# Side-chain substitutions in an antibody Fv against a PadR regulator

The target is a PadR family transcriptional regulator from Tissierella.

Target sequence: MISSQLLKGVLDSCILKIVSCKETYGYLIVQELNDLGLEIQEGTVYPILLRLEKKGFLKSERRTSDIGPVRKYLSITDEGLKEIERFKDEWSILENIVDKIMDIEV

Starting Fv, numbered sequentially along each chain: VH: QVQLVQSGAEVKKPGASVKVSCKGSGYTFTSFKIHWVRQAPGQRLEWIGEIRPLTRSTKYNQKFKGRVTLTVDISASTAYMELSSLRSEDTAVYYCARLYVYILQRENIWGQGTLVTVSS VL: DVVMTQSPLSLPVTPGEPASISCRSSQSLVNMLGDEILNWYLQKPGQSPQLLIYGADIRASGVPDRFSGSGSGTDFTLKISRVEAEDVGVYYCMQERHEPPTFGQGTKVEIK

Predicted structure:
């Protein structure tokens, strides 16, 4: 189990990457995160989706149907794509630094 | 090709245990949960539980908690369901299934089913 | 446990005619994100179940357009616009909103 403190800030970008692959909605995002092994609840994902939309990284559209449920669809923006690339670089740097520190022998 | 292949039919006496195997192939076994579902003759499908092979984390339907144990052998890419203290009402076809969302598409792969007959 | 009630339990149909199956849950299937966590499965004779519909109205990959799902909250419907011979089998609704996941009784669709 990964602590919520360690996941803070990382999960936002993981969600952005998932949405960048295909337009989607919240239930599928939660399911894919769980299938990857993160064990994240929908109550954790919802605030993140709102934050990412407020920052302009995601956009949403409600789609009405004569016979089906109304669903909020999410898609990536150009700014979201830039943020994914920014995070990939930051993660690579952080991973290298943490690995060096963890390998210290005293 | 992704497949789930289950062990063969079993006949058991009341009070015995049964262990059904479910071998996954064509995919990375540790990446996906395995669900177990059963169907008694003429009855609806009934969810038994699930296991995450990587972490061995389990969830059980409380109806079966205390009698069912889900395990995995990662080196053999195989999941197991063991049901103890068998009763005649446990006679059913038992399925393993891989439910998965990848690239936001829901995928659903089922084993062929294993008939377990409990008779005296 | 959430009770899933299907109607009818048996549905003889004439090929080319429409078919409709109702599913009612004892509790709302809407999650905090506003999504309906309701699936439809088909179990053809001698086969394992296969997913037809998820999220109440989204067709699974490879499922023909003649299948459609609708409904919200506690009341859901699966429709087949023109029944074909290959559509025979038992249809189940299944909820995943509440633990444990539960299935309906099944609706047996067969050719008259």

Every structure and effect described here comes from comparing computed predictions, and none is measured.

1. Is the VH Y102R variant affinity-enhancing, affinity-reducing or neutral? Affinity-enhancing, by prediction. VH Tyr102 in CDR-H3 only grazes target Glu32, whereas arginine lies against it and forms a salt bridge. A long, positive side chain likely suits this acidic stretch of helix. Next door, VH Ile103 gains contact with target Leu28 and Ile29. The substitution is carried forward.

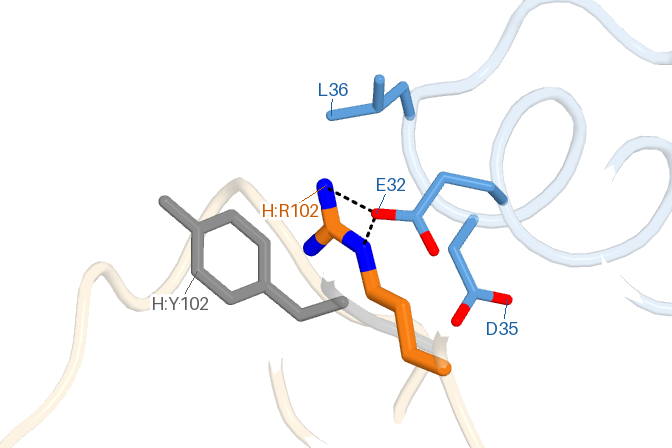
VH Y102R, with the old side chain in gray, the new one in orange, and target Glu32, Asp35 and Leu36 in blue. In every panel, a dashed line is a polar contact in that particular model; a bond that most other predictions lack is treated as absent in the text.

2. Would you call VL N31D/M32I a gain or a loss for binding? Seemingly a large loss, as modelled. In the best design so far, VL Asn31 in CDR-L1 hydrogen-bonds to target Glu42, and VL Met32 rests on target Glu42 and Gly43. The variant cannot be placed reliably on the target, so there are no new contacts to explain the loss or divide the blame.

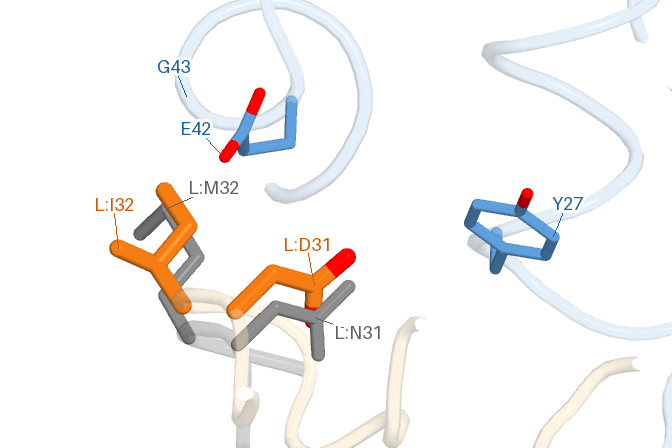
VL N31D/M32I with target Tyr27, Glu42 and Gly43.

3. After VL N31D alone, how well does the Fv bind? Probably less well than the best design so far, the prediction says. Aspartate is close to asparagine in shape, but it trades the hydrogen bond to target Glu42 for a negative charge beside that carboxylate. Repulsion is the likely cost, and VL Asn31 stays.

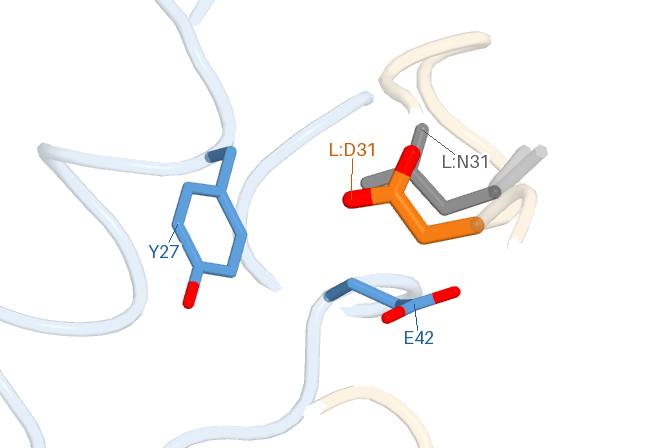
VL N31D with target Tyr27 and Glu42.

4. Does VH R106Y hurt binding? No, predicted binding is essentially unchanged. VH Arg106 in CDR-H3 lies against target Lys22, bringing like charges together. Tyrosine keeps the contact and replaces the repulsion with a hydrogen bond. That looks favorable, and the contacts do not explain why no gain follows. VH Arg106 is retained.

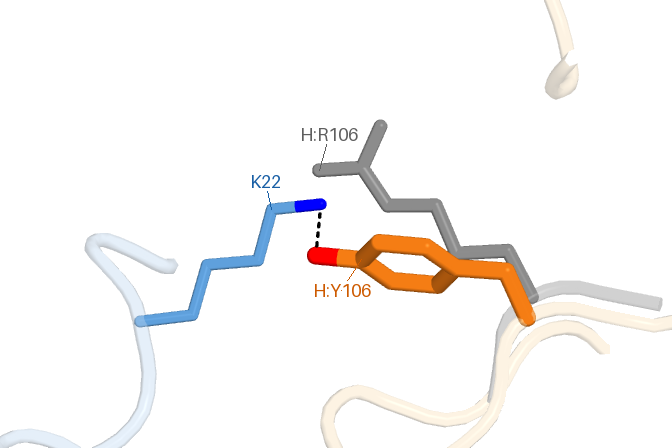
VH R106Y with target Lys22.

5. Is the VH R52Q variant a weaker or stronger partner for the target? Much stronger, it appears from the prediction. VH Arg52 in CDR-H2 hydrogen-bonds to target Asn34 and forms a salt bridge with target Glu39. Glutamine gives these up and bonds to the backbone of target Asp35 and Leu36, still touching target Gly37. The backbone of VH Lys33 and residue VH Tyr100 also come into contact with target Asp35. A shorter, neutral side chain may let the binder settle better against the end of this helix. This variant becomes the best design so far.

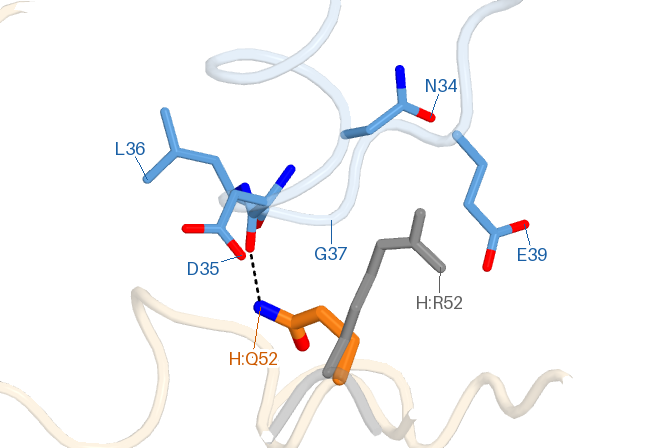
VH R52Q with target Asn34, Asp35, Leu36, Gly37 and Glu39.

6. Does VL D35S enhance affinity, reduce it or leave it alone? It sharply reduces predicted affinity. VL Asp35 in CDR-L1 sits against target Tyr25 and Tyr27 and hydrogen-bonds to the latter's backbone. Serine keeps only the contact with target Tyr27, probably because it is too short to make the same bond. The aspartate stays.

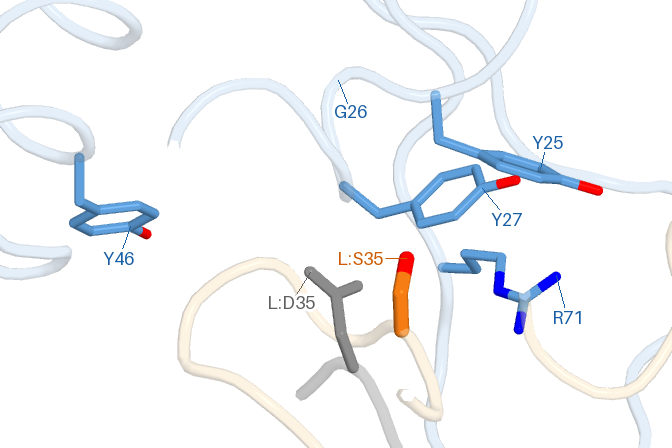
VL D35S with target Tyr25, Gly26, Tyr27, Tyr46 and Arg71.

7. In your view, is the reversal VH R102Y a gain or a loss? Seemingly a loss in computed binding. In the best design so far, VH Arg102 forms salt bridges with target Glu32 and Asp35 and touches target Leu36. Tyrosine engages only target Asp35, with a hydrogen bond in place of the salt bridge. This again suggests that the acidic patch favors a positive charge, and arginine is kept.

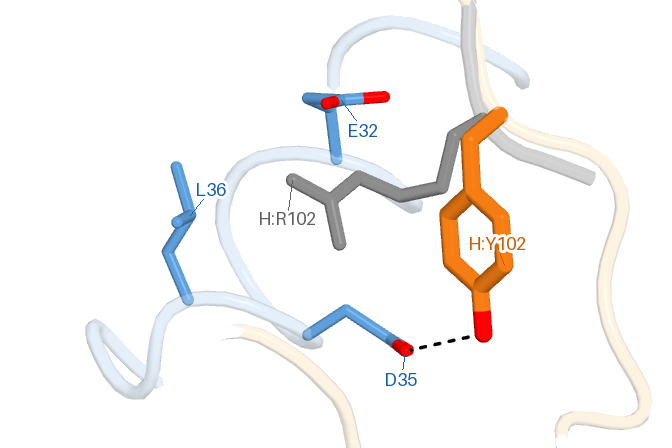
VH R102Y with target Glu32, Asp35 and Leu36.

8. After VH I103D, how well is the Fv expected to bind? Probably far less well than before. VH Ile103 in CDR-H3 nestles among target Ile18, Lys22, Thr24, Leu28, Ile29 and Glu32, and its backbone hydrogen-bonds to that glutamate. Aspartate merely brushes target Lys22. A carboxylate is costly to strip of water, which likely makes it a poor occupant of this largely nonpolar pocket. The substitution is dropped.

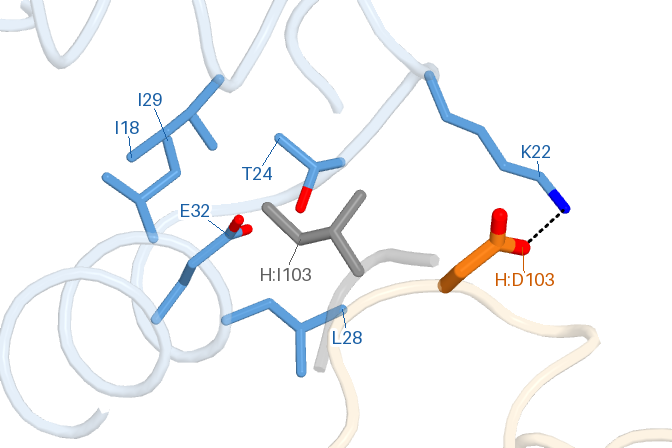
VH I103D with target Ile18, Lys22, Thr24, Leu28, Ile29 and Glu32.

9. Does VH Q52Y/VL N31M hurt binding? Yes, it is predicted to hurt badly. VH Tyr52 keeps glutamine's bond to the backbone of target Leu36 but loses the one to target Asp35, and VH Lys33 and VH Tyr100 also lose packing against that aspartate. VL Met31 reaches beyond target Glu42 to target Tyr27 and Tyr46. The bulky ring may unsettle the fit at the helix end, but either substitution could be responsible, and neither is kept.

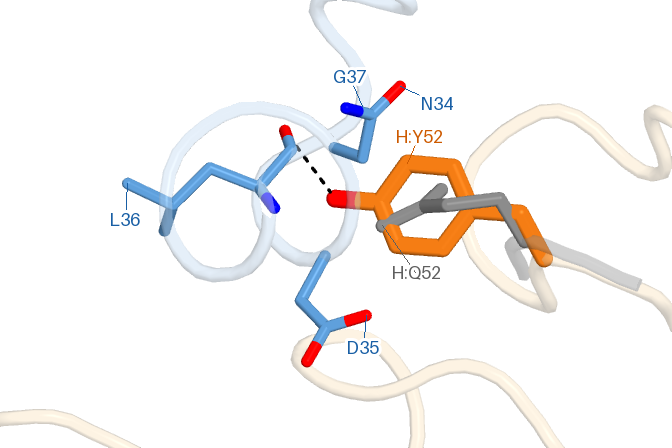
VH Q52Y with target Asn34, Asp35, Leu36 and Gly37.

10. Does VL D35W make a weaker or stronger partner? Weaker, as modelled. Tryptophan still touches target Tyr27, reaches target Arg71 and Tyr73, and bonds to the backbone of target Lys72. However, it gives up aspartate's contact with target Tyr25 and its bond to the backbone of target Tyr27. The added surface apparently cannot replace those interactions, so VL Asp35 remains.

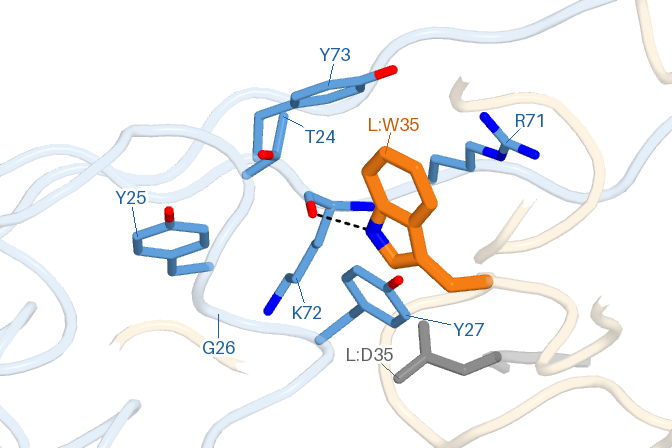
VL D35W with target Tyr25, Tyr27, Arg71, Lys72 and Tyr73.

11. How would you classify VH L104G: affinity-enhancing, affinity-reducing or neutral? Affinity-reducing, by computation. VH Leu104 in CDR-H3 leans on target Cys21 and Lys22, while glycine only skims target Thr24, Leu28 and Glu32, and nearby contacts rearrange. Removing the side chain probably costs nonpolar packing and may loosen the loop. Leucine stays.

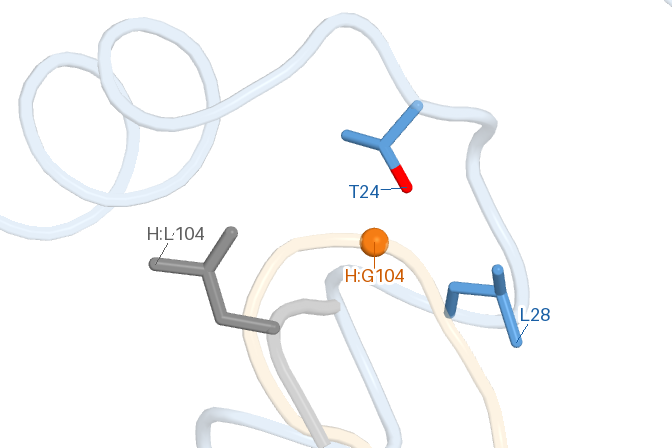
VH L104G, with the old binder laid onto the new pose, beside target Thr24 and Leu28.

12. Would you judge VH K33R/Q52T a gain or a loss? Seemingly neither; the prediction is a wash. VH Lys33 in CDR-H1 bonds to target Asp35 through its backbone, whereas arginine forms a salt bridge there and a hydrogen bond to target Gln31. VH Thr52 loses glutamine's bonds to the target backbone and hardly reaches the helix end. A gain may offset a loss, but neither substitution is tested alone. The pair is not carried forward.

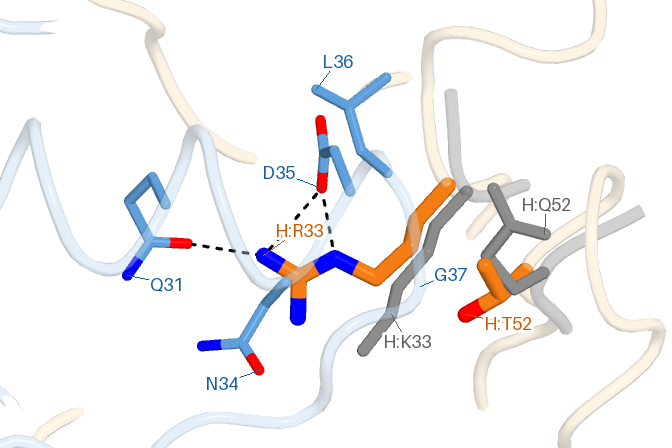
VH K33R/Q52T with target Gln31, Asn34, Asp35, Leu36 and Gly37.

13. After VH F32Y/VL L33F, how well does the Fv bind? Probably better than before, according to the prediction. VL Leu33 in CDR-L1 touches target Gly26 and Tyr46. Phenylalanine keeps these and extends to target Val30, Glu42, Val45 and Leu49, a mostly hydrophobic site between helices. In CDR-H1, VH residue 32 makes only glancing contact with target Asp35 with either ring. Fuller packing by VL Phe33 is the likelier explanation, though no variant isolates it. Both substitutions enter the best design so far.

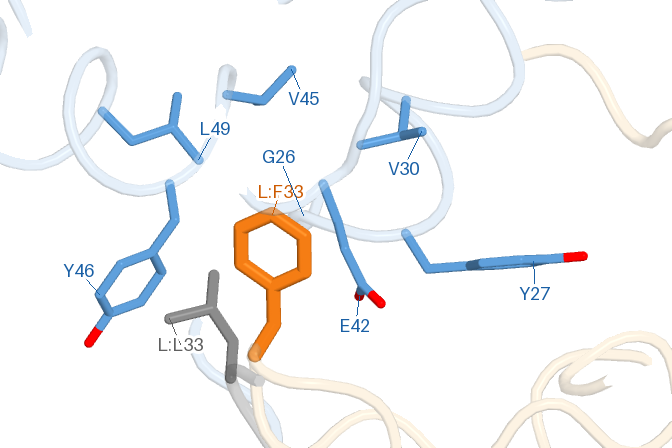
VL L33F with target Gly26, Val30, Glu42, Val45, Tyr46 and Leu49.

14. Does VL D35V hurt binding? Yes, computed binding falls steeply. Valine touches target Tyr27 and Arg71, but it loses target Tyr25, and its side chain cannot hydrogen-bond to the backbone of target Tyr27. Serine, tryptophan and valine all lack that bond despite their different sizes, which suggests it is the aspartate's main contribution. The variant is set aside.

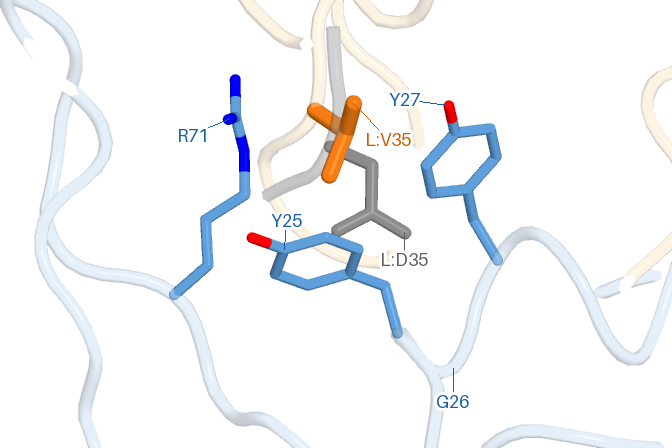
VL D35V with target Tyr25, Gly26, Tyr27 and Arg71.

15. Is the VH I103H/VL D57Q variant a weaker or stronger partner? Weaker, it appears from the modelling. VH His103 adds hydrogen bonds to target Thr24 and the backbone of target Ile18 and Lys22, but loses isoleucine's contact with target Leu28. In CDR-L2, VL Gln57 keeps aspartate's bond to target Ser65 while losing the salt bridge with target Arg71 and the contact with target Pro69. Either loss could outweigh the new bonds, and neither substitution is retained.

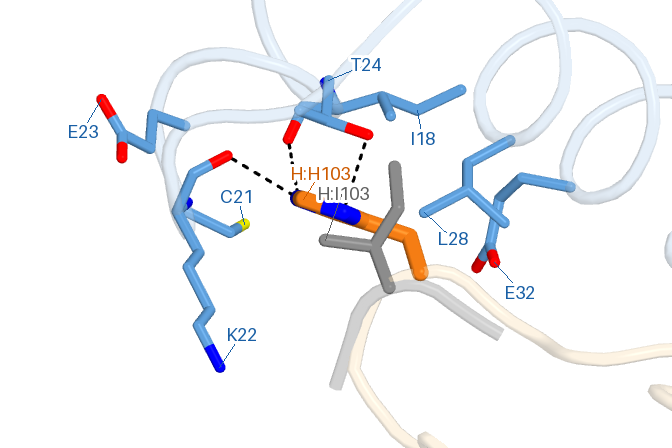
VH I103H with target Ile18, Lys22, Thr24, Leu28 and Glu32.

16. Is VH Y100N/VL E96Y affinity-enhancing, affinity-reducing or neutral? Neutral, as predicted. In CDR-H3, VH Asn100 keeps tyrosine's contacts with target Gln31 and Asp35 and adds a hydrogen bond to the latter. In CDR-L3, VL Tyr96 loses glutamate's hydrogen bond to target Tyr27 and scarcely meets the target. The effects may cancel, or both may be small. The best design so far stands.

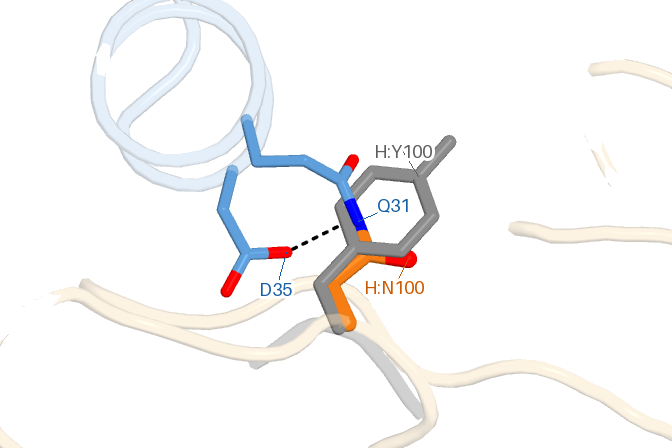
VH Y100N with target Gln31 and Asp35.

17. Would you expect VH I103F to be a gain or a loss? Seemingly a loss in modelled binding. Phenylalanine touches the same target residues as isoleucine, but the bond from its backbone to target Glu32 disappears, as does the bond from VH Gln52 to the backbone of target Leu36. The larger ring may displace the loop, suggesting that shape matters here as well as hydrophobicity. Isoleucine is kept.

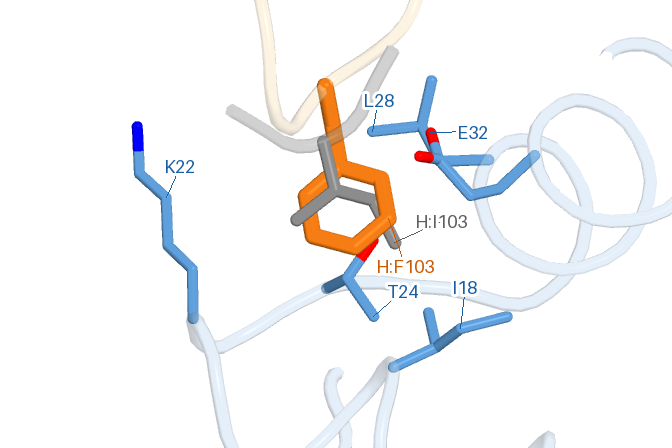
VH I103F with target Ile18, Lys22, Thr24, Leu28 and Glu32.

18. After VH V101L, how well is the Fv predicted to bind? Probably about as well as before. Both side chains at this CDR-H3 position rest on target Leu28, and the backbone of VH Leu101 adds a hydrogen bond to target Gln31. The site seems to accept a slightly larger aliphatic group without rewarding it, so valine stays.

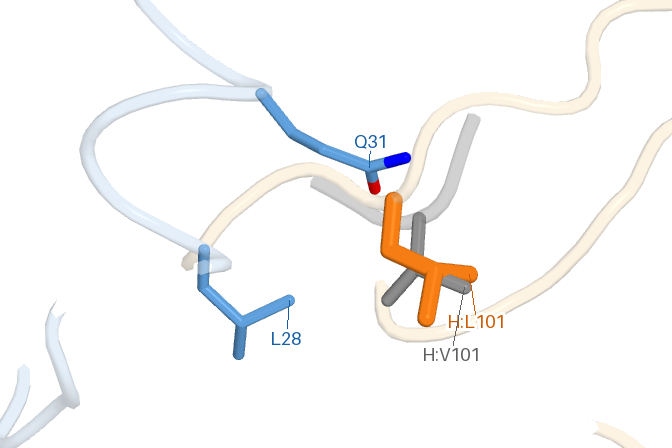
VH V101L with target Leu28 and Gln31.

The best design overall carries VH F32Y/R52Q/Y102R and VL L33F. It is predicted to bind far better than the starting Fv, and its interface is modelled with confidence.

Final sequence: VH: QVQLVQSGAEVKKPGASVKVSCKGSGYTFTSYKIHWVRQAPGQRLEWIGEIQPLTRSTKYNQKFKGRVTLTVDISASTAYMELSSLRSEDTAVYYCARLYVRILQRENIWGQGTLVTVSS VL: DVVMTQSPLSLPVTPGEPASISCRSSQSLVNMFGDEILNWYLQKPGQSPQLLIYGADIRASGVPDRFSGSGSGTDFTLKISRVEAEDVGVYYCMQERHEPPTFGQGTKVEIK

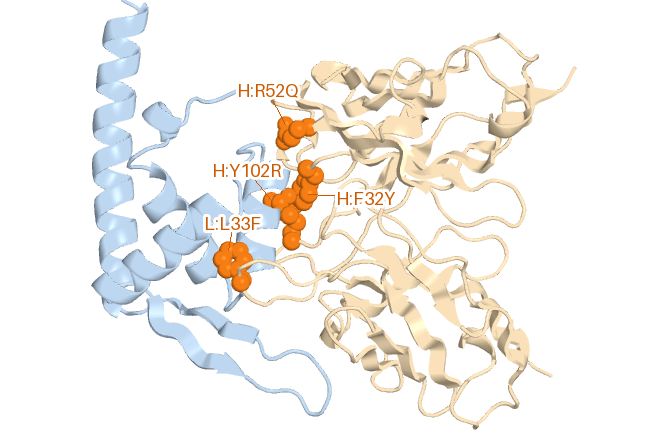
The whole final complex, with the target in pale blue, the binder in pale orange and the side chains that differ from the start as orange spheres.

On VH, the predictions favor a CDR-H3 that combines charge with nonpolar packing: VH Arg102 against target Glu32 and Asp35, VH Ile103 in the pocket by target Ile18 and Leu28, and VH Leu104 against target Cys21 and Lys22. At VH position 52 they favor a neutral, polar side chain of modest size, such as glutamine, at the helix end near target Gly37.

On VL, they favor Asp35 for its bond to the backbone of target Tyr27, and the uncharged VL Asn31 near target Glu42. An aromatic VL Phe33 by target Val30, Val45 and Leu49 and an acidic VL Asp57 opposite target Arg71 also look useful, though that evidence comes from paired substitutions. VH positions 100, 101 and 106 appear more tolerant.

The predictions advise against a negative charge at VL 31 or VH 103, an aromatic ring at VH 102 or VH 103, arginine at VH 52, glycine at VH 104, and replacing VL Asp35. Extra contacts seem to be worth little when they cost a well-placed hydrogen bond involving the backbone.